The surface in question lies on a portion of bacterial 6-phospho-beta-glucosidase, where beta strands, neighbouring helices and loops present a mixture of hydrophobic, polar and charged side chains. The binder is a nanobody, with binding loops CDR1, CDR2 and CDR3. Every structure here is computed, and every verdict on binding is inferred from those structures rather than measured.

Target sequence: MSQKLKVVTIGGGSSYTPELLEGFIKRYHELPVSELWLVDVEGGKAKLDIIFDLCQRMIDNAGVPMKLYKTLDRREALKDADFVTTQLRVGQLPARELDERIH

Starting nanobody: QVQLQESGGGLVQAGGSLRLSCAGSGRISDIKNVAWFRQAPGKEREFVSSIKLKGGRRVYRDSVKGRFTIARDNAANAVYLQMNSLKPEDTAVYYCAANKGTLFFAYWGQGTQVTVSS

Computed backbone of the complex, before any changes:
Amino acid sequence: MSQKLKVVTIGGGSSYTPELLEGFIKRYHELPVSELWLVDVEGGKAKLDIIFDLCQRMIDNAGVPMKLYKTLDRREALKDADFVTTQLRVGQLPARELDERIH
Amino acid sequence: QVQLQESGGGLVQAGGSLRLSCAGSGRISDIKNVAWFRQAPGKEREFVSSIKLKGGRRVYRDSVKGRFTIARDNAANAVYLQMNSLKPEDTAVYYCAANKGTLFFAYWGQGTQVTVSS
Repeated sequence: MSQKLKVVTIGGGSSYTPELLEGFIKRYHELPVSELWLVDVEGGKAKLDIIFDLCQRMIDNAGVPMKLYKTLDRREALKDADFVTTQLRVGQLPARELDERIH
Repeated sequence: QVQLQESGGGLVQAGGSLRLSCAGSGRISDIKNVAWFRQAPGKEREFVSSIKLKGGRRVYRDSVKGRFTIARDNAANAVYLQMNSLKPEDTAVYYCAANKGTLFFAYWGQGTQVTVSS
């Protein structure tokens, strides 16, 4: 049976999003994210679509039961979210956050 | 600076119950989530349950849903995990952890042993 754990990534059209997702996949046994939402603004839609397609292929290849969503509507994404993260700045390292959480 | 201290672990027969407590001290006002993780010998650490301190939204690993209950005790600045219908596969060291709303659980207790005999 799947877990009901929803994570929202603000700025999900970032080139860092695949690395963040790789971390979620690698640590799925520890934190079984069931829904991952990639949120961006209208001006970022083209990159969001490209990143979404890449991330979907990564999930399919890994075989984890994680559903991936994309939206330009932040309110829709944030409804009932368990955790929120940001992928807007180069100085923030998503893989580092995952590693430190595991310790 | 946040300190977390688990208590309530022990030895119990299958089908029995235990209640774990996680007491928090220090600068706890920014803590958004408290979670329980567990690690069995020879296995990787795994998520058990979490509670969002504002609003009380609770999440459970499927294997413990219906048997375990996480709850907040505001008066004691504590979170507890009620574990019912315990099974040998629940045997592990249980860790309390906390975050500030990110996936990064920055604060961890030292763990409490739970052993379930068949």

Residues are numbered sequentially along each chain, not by an antibody scheme. Each mutant is built on the baseline, the best design so far, and compared with it. The first baseline is the starting nanobody, which the model cannot place reliably on the target.

Problem: T102, in CDR3, has no established target contact. What happens to predicted binding when the binder carries T102M?

Solution: Binding probably deteriorates. The longer, more hydrophobic methionine leaves the binder without a reliable placement, so no contact explains the decline.

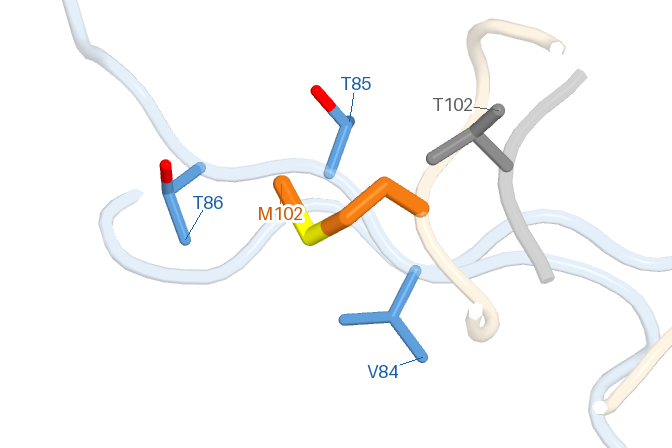
The binder's T102M is shown with target V84, T85 and T86; close-ups colour the old side chain gray, the new one orange and target residues blue. Each close-up shows one of several predicted models, with close polar atoms joined by dashes; a bond that most other predictions lack is treated as absent in the text.

Problem: R57, in CDR2, also has no known partner. Following R57F, how does the binder compare with the baseline?

Solution: It is predicted to bind worse. An aromatic ring replaces a positive charge, but the binding position stays uncertain and the cause unclear.

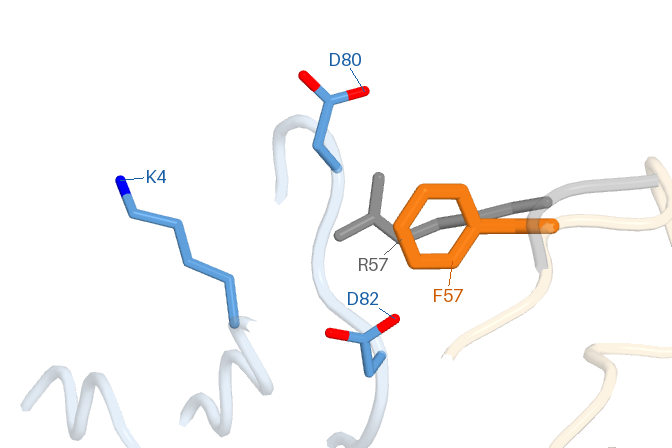
R57F is shown with target K4, D80 and D82.

Problem: Neither F105 nor A106, in CDR3, has a defined contact. Do F105L and A106L together weaken or strengthen predicted binding?

Solution: They weaken it in the model. No dependable complex emerges, and the effects of the two leucines cannot be separated.

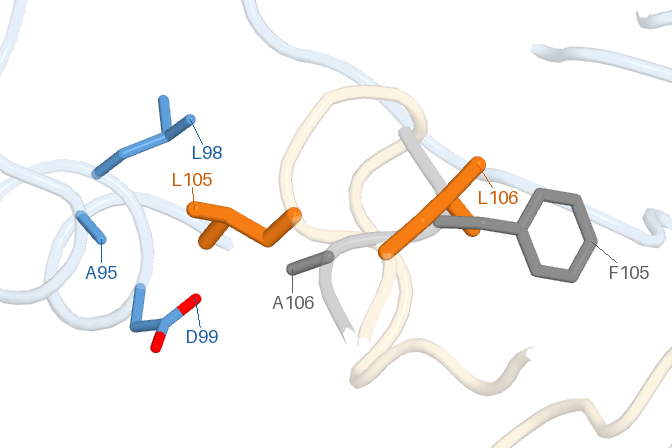
F105L and A106L are superimposed on the old side chains, with target A95, L98 and D99.

Problem: R57Y and F104Y put tyrosines at CDR2 and CDR3 positions with no established partners. Is this mutant expected to bind more tightly or more loosely than the baseline?

Solution: More loosely, by prediction. Tyrosine can both pack and hydrogen-bond, yet no trustworthy interface appears to show either happening.

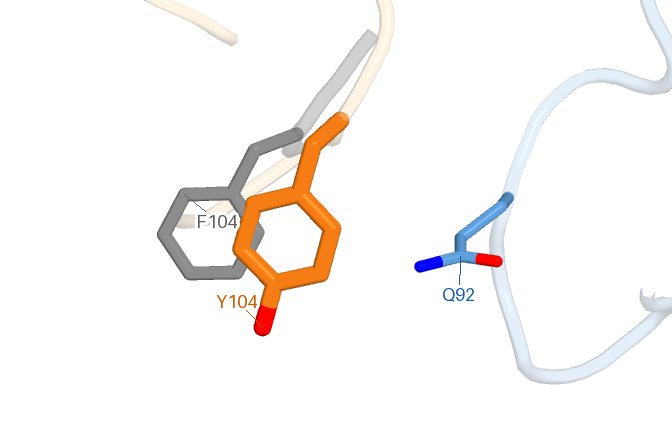
F104Y is shown in an overlay with target Q92.

Problem: K52 in CDR2 and F105 in CDR3 have no assigned contacts. After K52Y and F105W, how well does the binder bind?

Solution: Probably less well than before. Despite the added aromatic surface, its placement remains unresolved and offers no explanation.

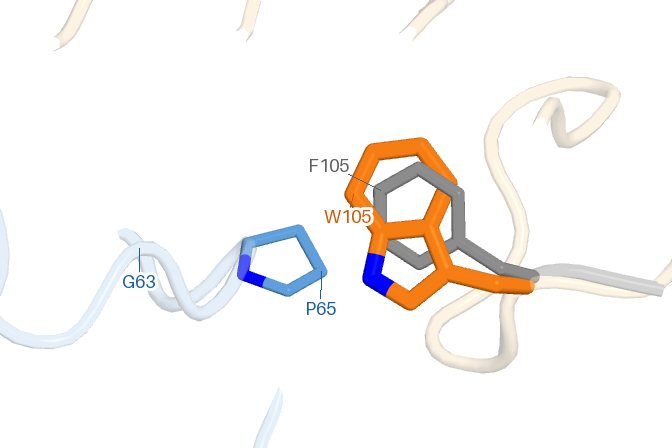
F105W is shown in an overlay with target G63 and P65.

Problem: K100E reverses a charge in CDR3 and T102F adds a ring nearby, both at positions without known contacts. Is the pair deleterious to predicted binding?

Solution: Yes, it is computed to be deleterious. The mutant has no credible docking position, and either swap could be responsible.

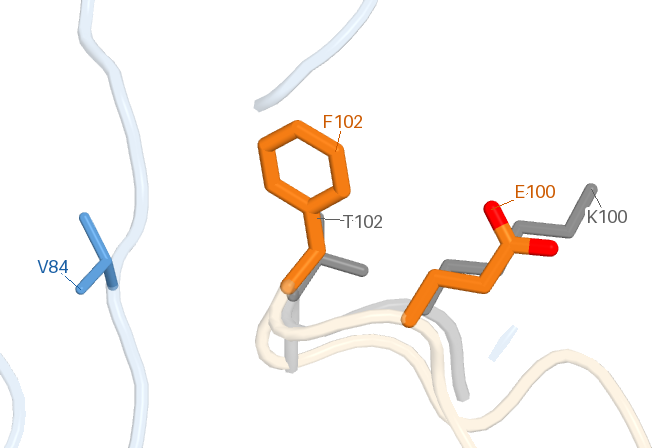
T102F and K100E are shown with target V84.

Problem: T102 and L103, in CDR3, lack defined partners. What happens to predicted binding with T102I and L103E?

Solution: Binding probably deteriorates. One position becomes more hydrophobic and the next acidic, but no reliable contacts reveal which matters. The starting nanobody remains the baseline.

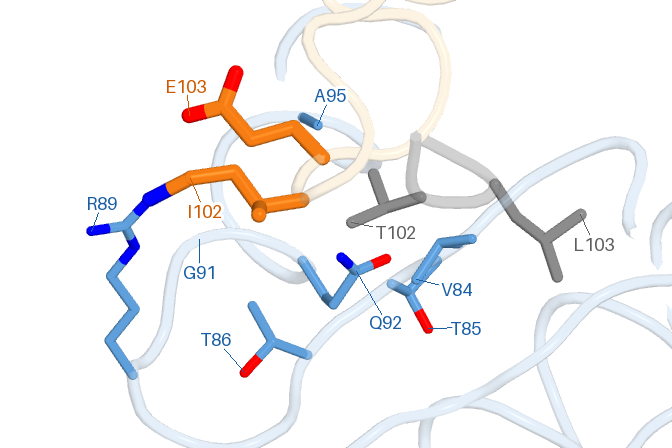
L103E and T102I are shown in an overlay with target V84, T85, T86, R89, G91, Q92 and A95.

Problem: K32 in CDR1 and F105 in CDR3 have no established contacts. Following K32F and F105L, how does the binder compare with the baseline?

Solution: It is predicted to bind far better, and now takes a well-defined position. The binder's F32 lies against target A81, D82, F83 and V84, while its L105 rests on target F83. A ring plausibly suits this largely hydrophobic stretch better than a charged lysine. F105L accompanied a decline when paired with A106L, which points toward K32F, but neither swap is tested alone. Both enter the new baseline.

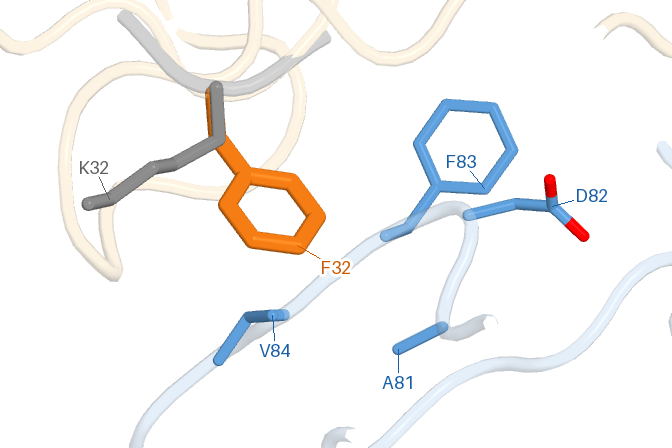
K32F is shown in an overlay with target A81, D82, F83 and V84.

Problem: In CDR3, N99 contacts target F83 and hydrogen-bonds to the backbone of target V84, while the binder's F104 nestles against target F24, L31, F83 and T85. Do N99G and F104Y weaken or strengthen predicted binding?

Solution: They weaken it greatly in the model, and the defined placement is lost. Glycine cannot make the side-chain hydrogen bond, and tyrosine brings a hydroxyl into mostly nonpolar surroundings. Either could account for the result.

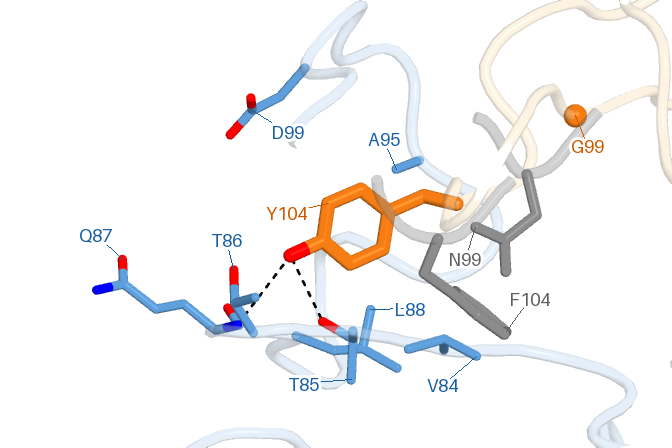
F104Y and N99G are shown with target V84, T85, T86, Q87, L88, A95 and D99.

Problem: R58, in CDR2, makes no consistent contact with the target. Is the R58T mutant expected to bind more tightly or more loosely than the baseline?

Solution: More loosely, by prediction. Threonine makes no consistent contact either, so the interface does not explain the loss. An indirect effect on loop shape or charge is possible.

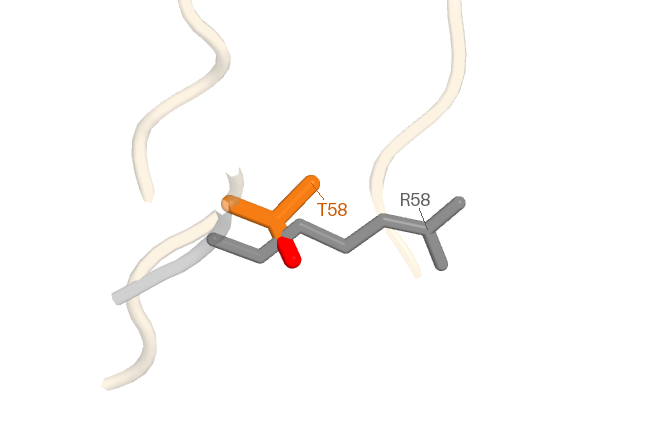
R58T is shown, with no target residue near enough to draw.

Problem: The binder's R57, in CDR2, lies against target D80 and D82, forms a salt bridge with D82, and hydrogen-bonds to the backbones of target K4 and D80. Its L105, in CDR3, touches target F83. After R57D and L105F, how well does it bind?

Solution: Probably far less well than before, with no reliable complex remaining. An aspartate facing the target's aspartates would turn attraction into repulsion. That is a likely cause, although the bulkier ring at 105 may contribute.

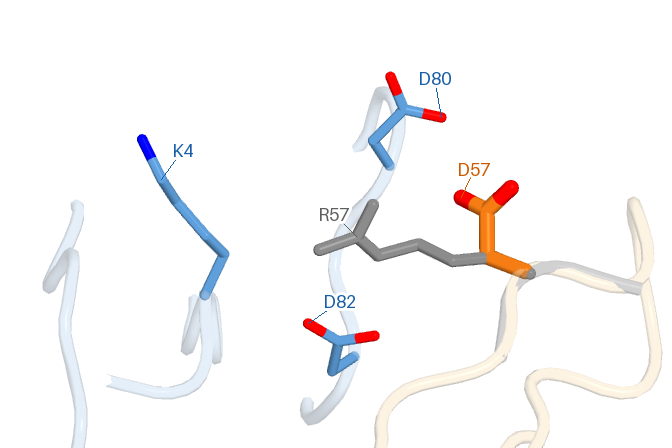
R57D is shown in an overlay with target K4, D80 and D82.

Problem: G55, in CDR2, has no lasting target contact. Is G55N deleterious to predicted binding?

Solution: Yes, it is computed to be strongly deleterious. N55 only grazes target D80. The binder's K52 gains a hydrogen bond to the backbone of target A81, while its F32 loses contact with A81. These shifts seem small for such a drop; perhaps the loop needs the backbone freedom of glycine.

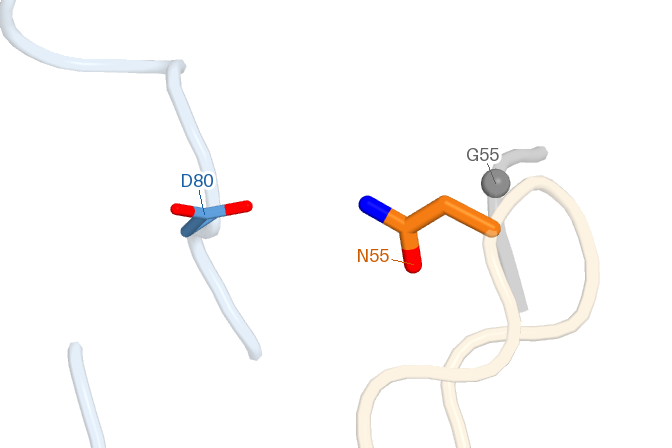
G55N is shown with target D80.

Problem: The binder's F32, in CDR1, covers target A81 through V84, and its T102, in CDR3, lies along target V84, T85 and T86. What happens to predicted binding with F32R and T102V?

Solution: Binding probably deteriorates sharply, and the placement becomes uncertain. Valine keeps the size of threonine but lacks its hydroxyl. Arginine returns a positive charge to position 32, as in the starting design, making it the likelier but unproven cause.

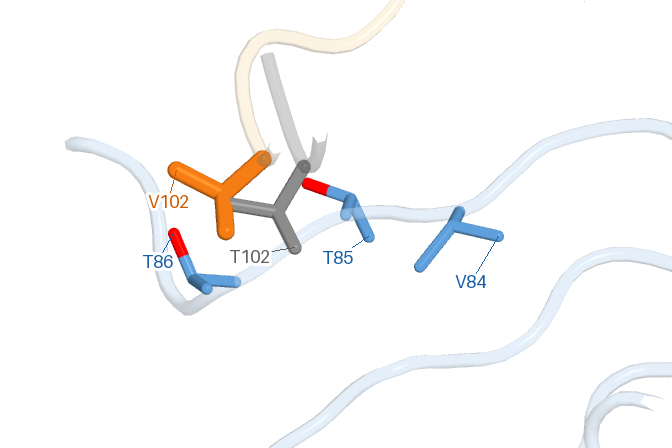
T102V is shown in an overlay with target V84, T85 and T86.

Problem: In CDR1, F32 covers target A81 through V84, and A35 touches target F83. Following F32I and A35G, how does the binder compare with the baseline?

Solution: It is predicted to bind far worse and no longer docks convincingly. Isoleucine lacks the broad face of a ring, and glycine removes a methyl group, so both may thin the packing around target F83.

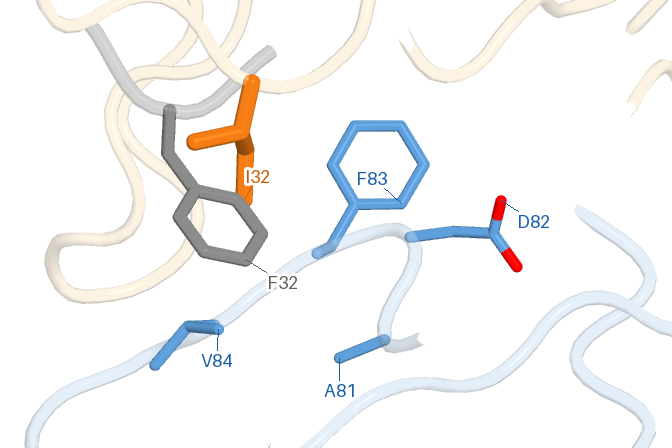
F32I is shown with target A81, D82, F83 and V84.

Problem: The binder's F32 (CDR1) rests on target A81 through V84, and its F104 (CDR3) on target F24, L31, F83 and T85. Do F32I and F104L weaken or strengthen predicted binding?

Solution: They weaken it greatly in the model, leaving no trustworthy interface. Both replacements are hydrophobic, which suggests that size or aromatic shape matters at one or both positions.

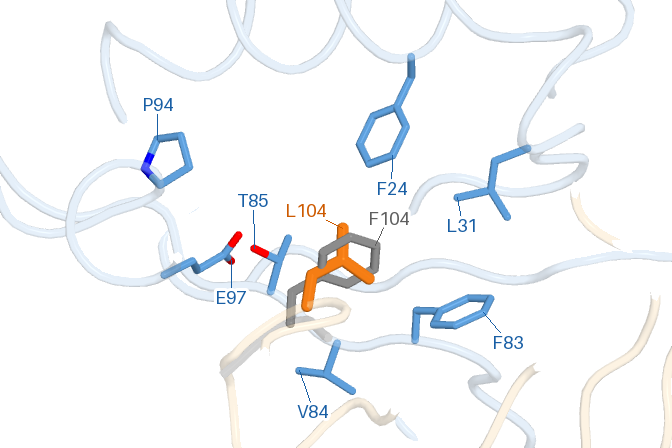
F104L is shown with target F24, L31, F83, V84, T85, P94 and E97.

Problem: L103, in CDR3, only brushes target V84 and R101. Is the L103D mutant expected to bind more tightly or more loosely than the baseline?

Solution: More tightly, by prediction, and it becomes the baseline. D103 just brushes target V84 and forms no salt bridge, so contacts do not explain the gain. A mostly exposed position may suit a polar residue. The earlier decline with L103E involved a second swap and a binder with no defined placement, so it says little about this setting.

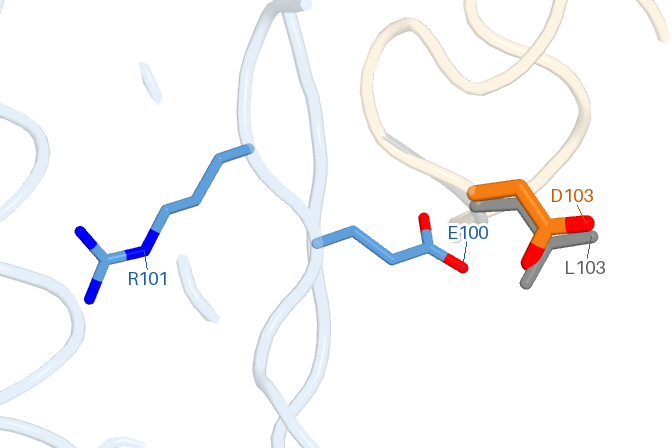
L103D is shown with target E100 and R101.

Problem: N33, in CDR1, contacts target D82 and F83 and hydrogen-bonds to the D82 backbone. The binder's T102, in CDR3, lies along target V84, T85 and T86. After N33T and T102F, how well does it bind?

Solution: Probably far better than before, and both swaps are kept. T33 preserves the hydrogen bond and the F83 contact, though it no longer packs against D82. F102 retains target V84 and T86, gives up T85, reaches I10 and R74, and makes a main-chain hydrogen bond with T86. The binder's K52 now touches target A81 and bonds to the backbone of target L78, and its N99 gains packing against target V84.

The ring plausibly fills space that threonine cannot, but the credit is shared. T102F accompanied a decline alongside K100E in the starting design, so any benefit seems to depend on the surrounding sequence.

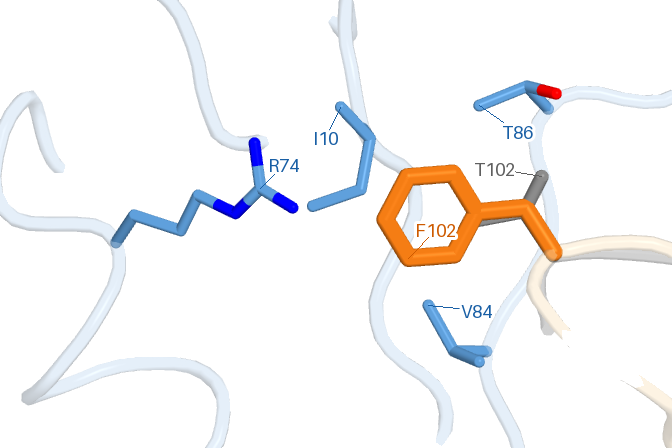
T102F is shown in an overlay with target I10, R74, V84 and T86.

The best design overall carries K32F, N33T, T102F, L103D and F105L. It has a confidently modelled interface and is predicted to bind far better than the starting nanobody.

Final sequence: QVQLQESGGGLVQAGGSLRLSCAGSGRISDIFTVAWFRQAPGKEREFVSSIKLKGGRRVYRDSVKGRFTIARDNAANAVYLQMNSLKPEDTAVYYCAANKGFDFLAYWGQGTQVTVSS

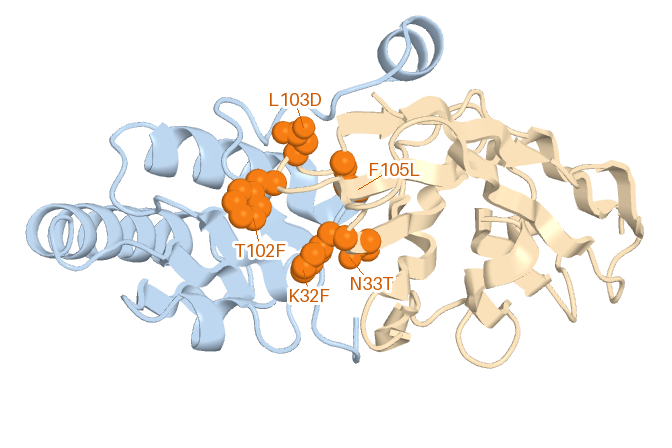
The whole final complex is shown with the target pale blue, the binder pale orange and the side chains that differ from the start as orange spheres.

For this target, the predictions favor hydrophobic packing around its F83–T85 strand. On the binder, that means phenylalanine at 32, 102 and 104, with A35 and L105 against target F83. They also favor polar partners for the target's backbone, with binder T33 bonding to D82, N99 to V84, and K52 to L78 and A81, along with a positive R57 facing target D82. Aspartate suits the binder's peripheral position 103. The framework extends the interface, though no swap tests it: binder F37 and F47 meet target L31, R45 pairs with target E30, and D62 meets the target's N-terminus.

The predictions disfavor charged or smaller residues at binder position 32, tyrosine or leucine at 104, an acid at 57, and glycine at 35 or 99, although all of these warnings come from paired swaps. G55N and R58T each lower predicted binding alone, so even a residue with no consistent target contact may be worth keeping.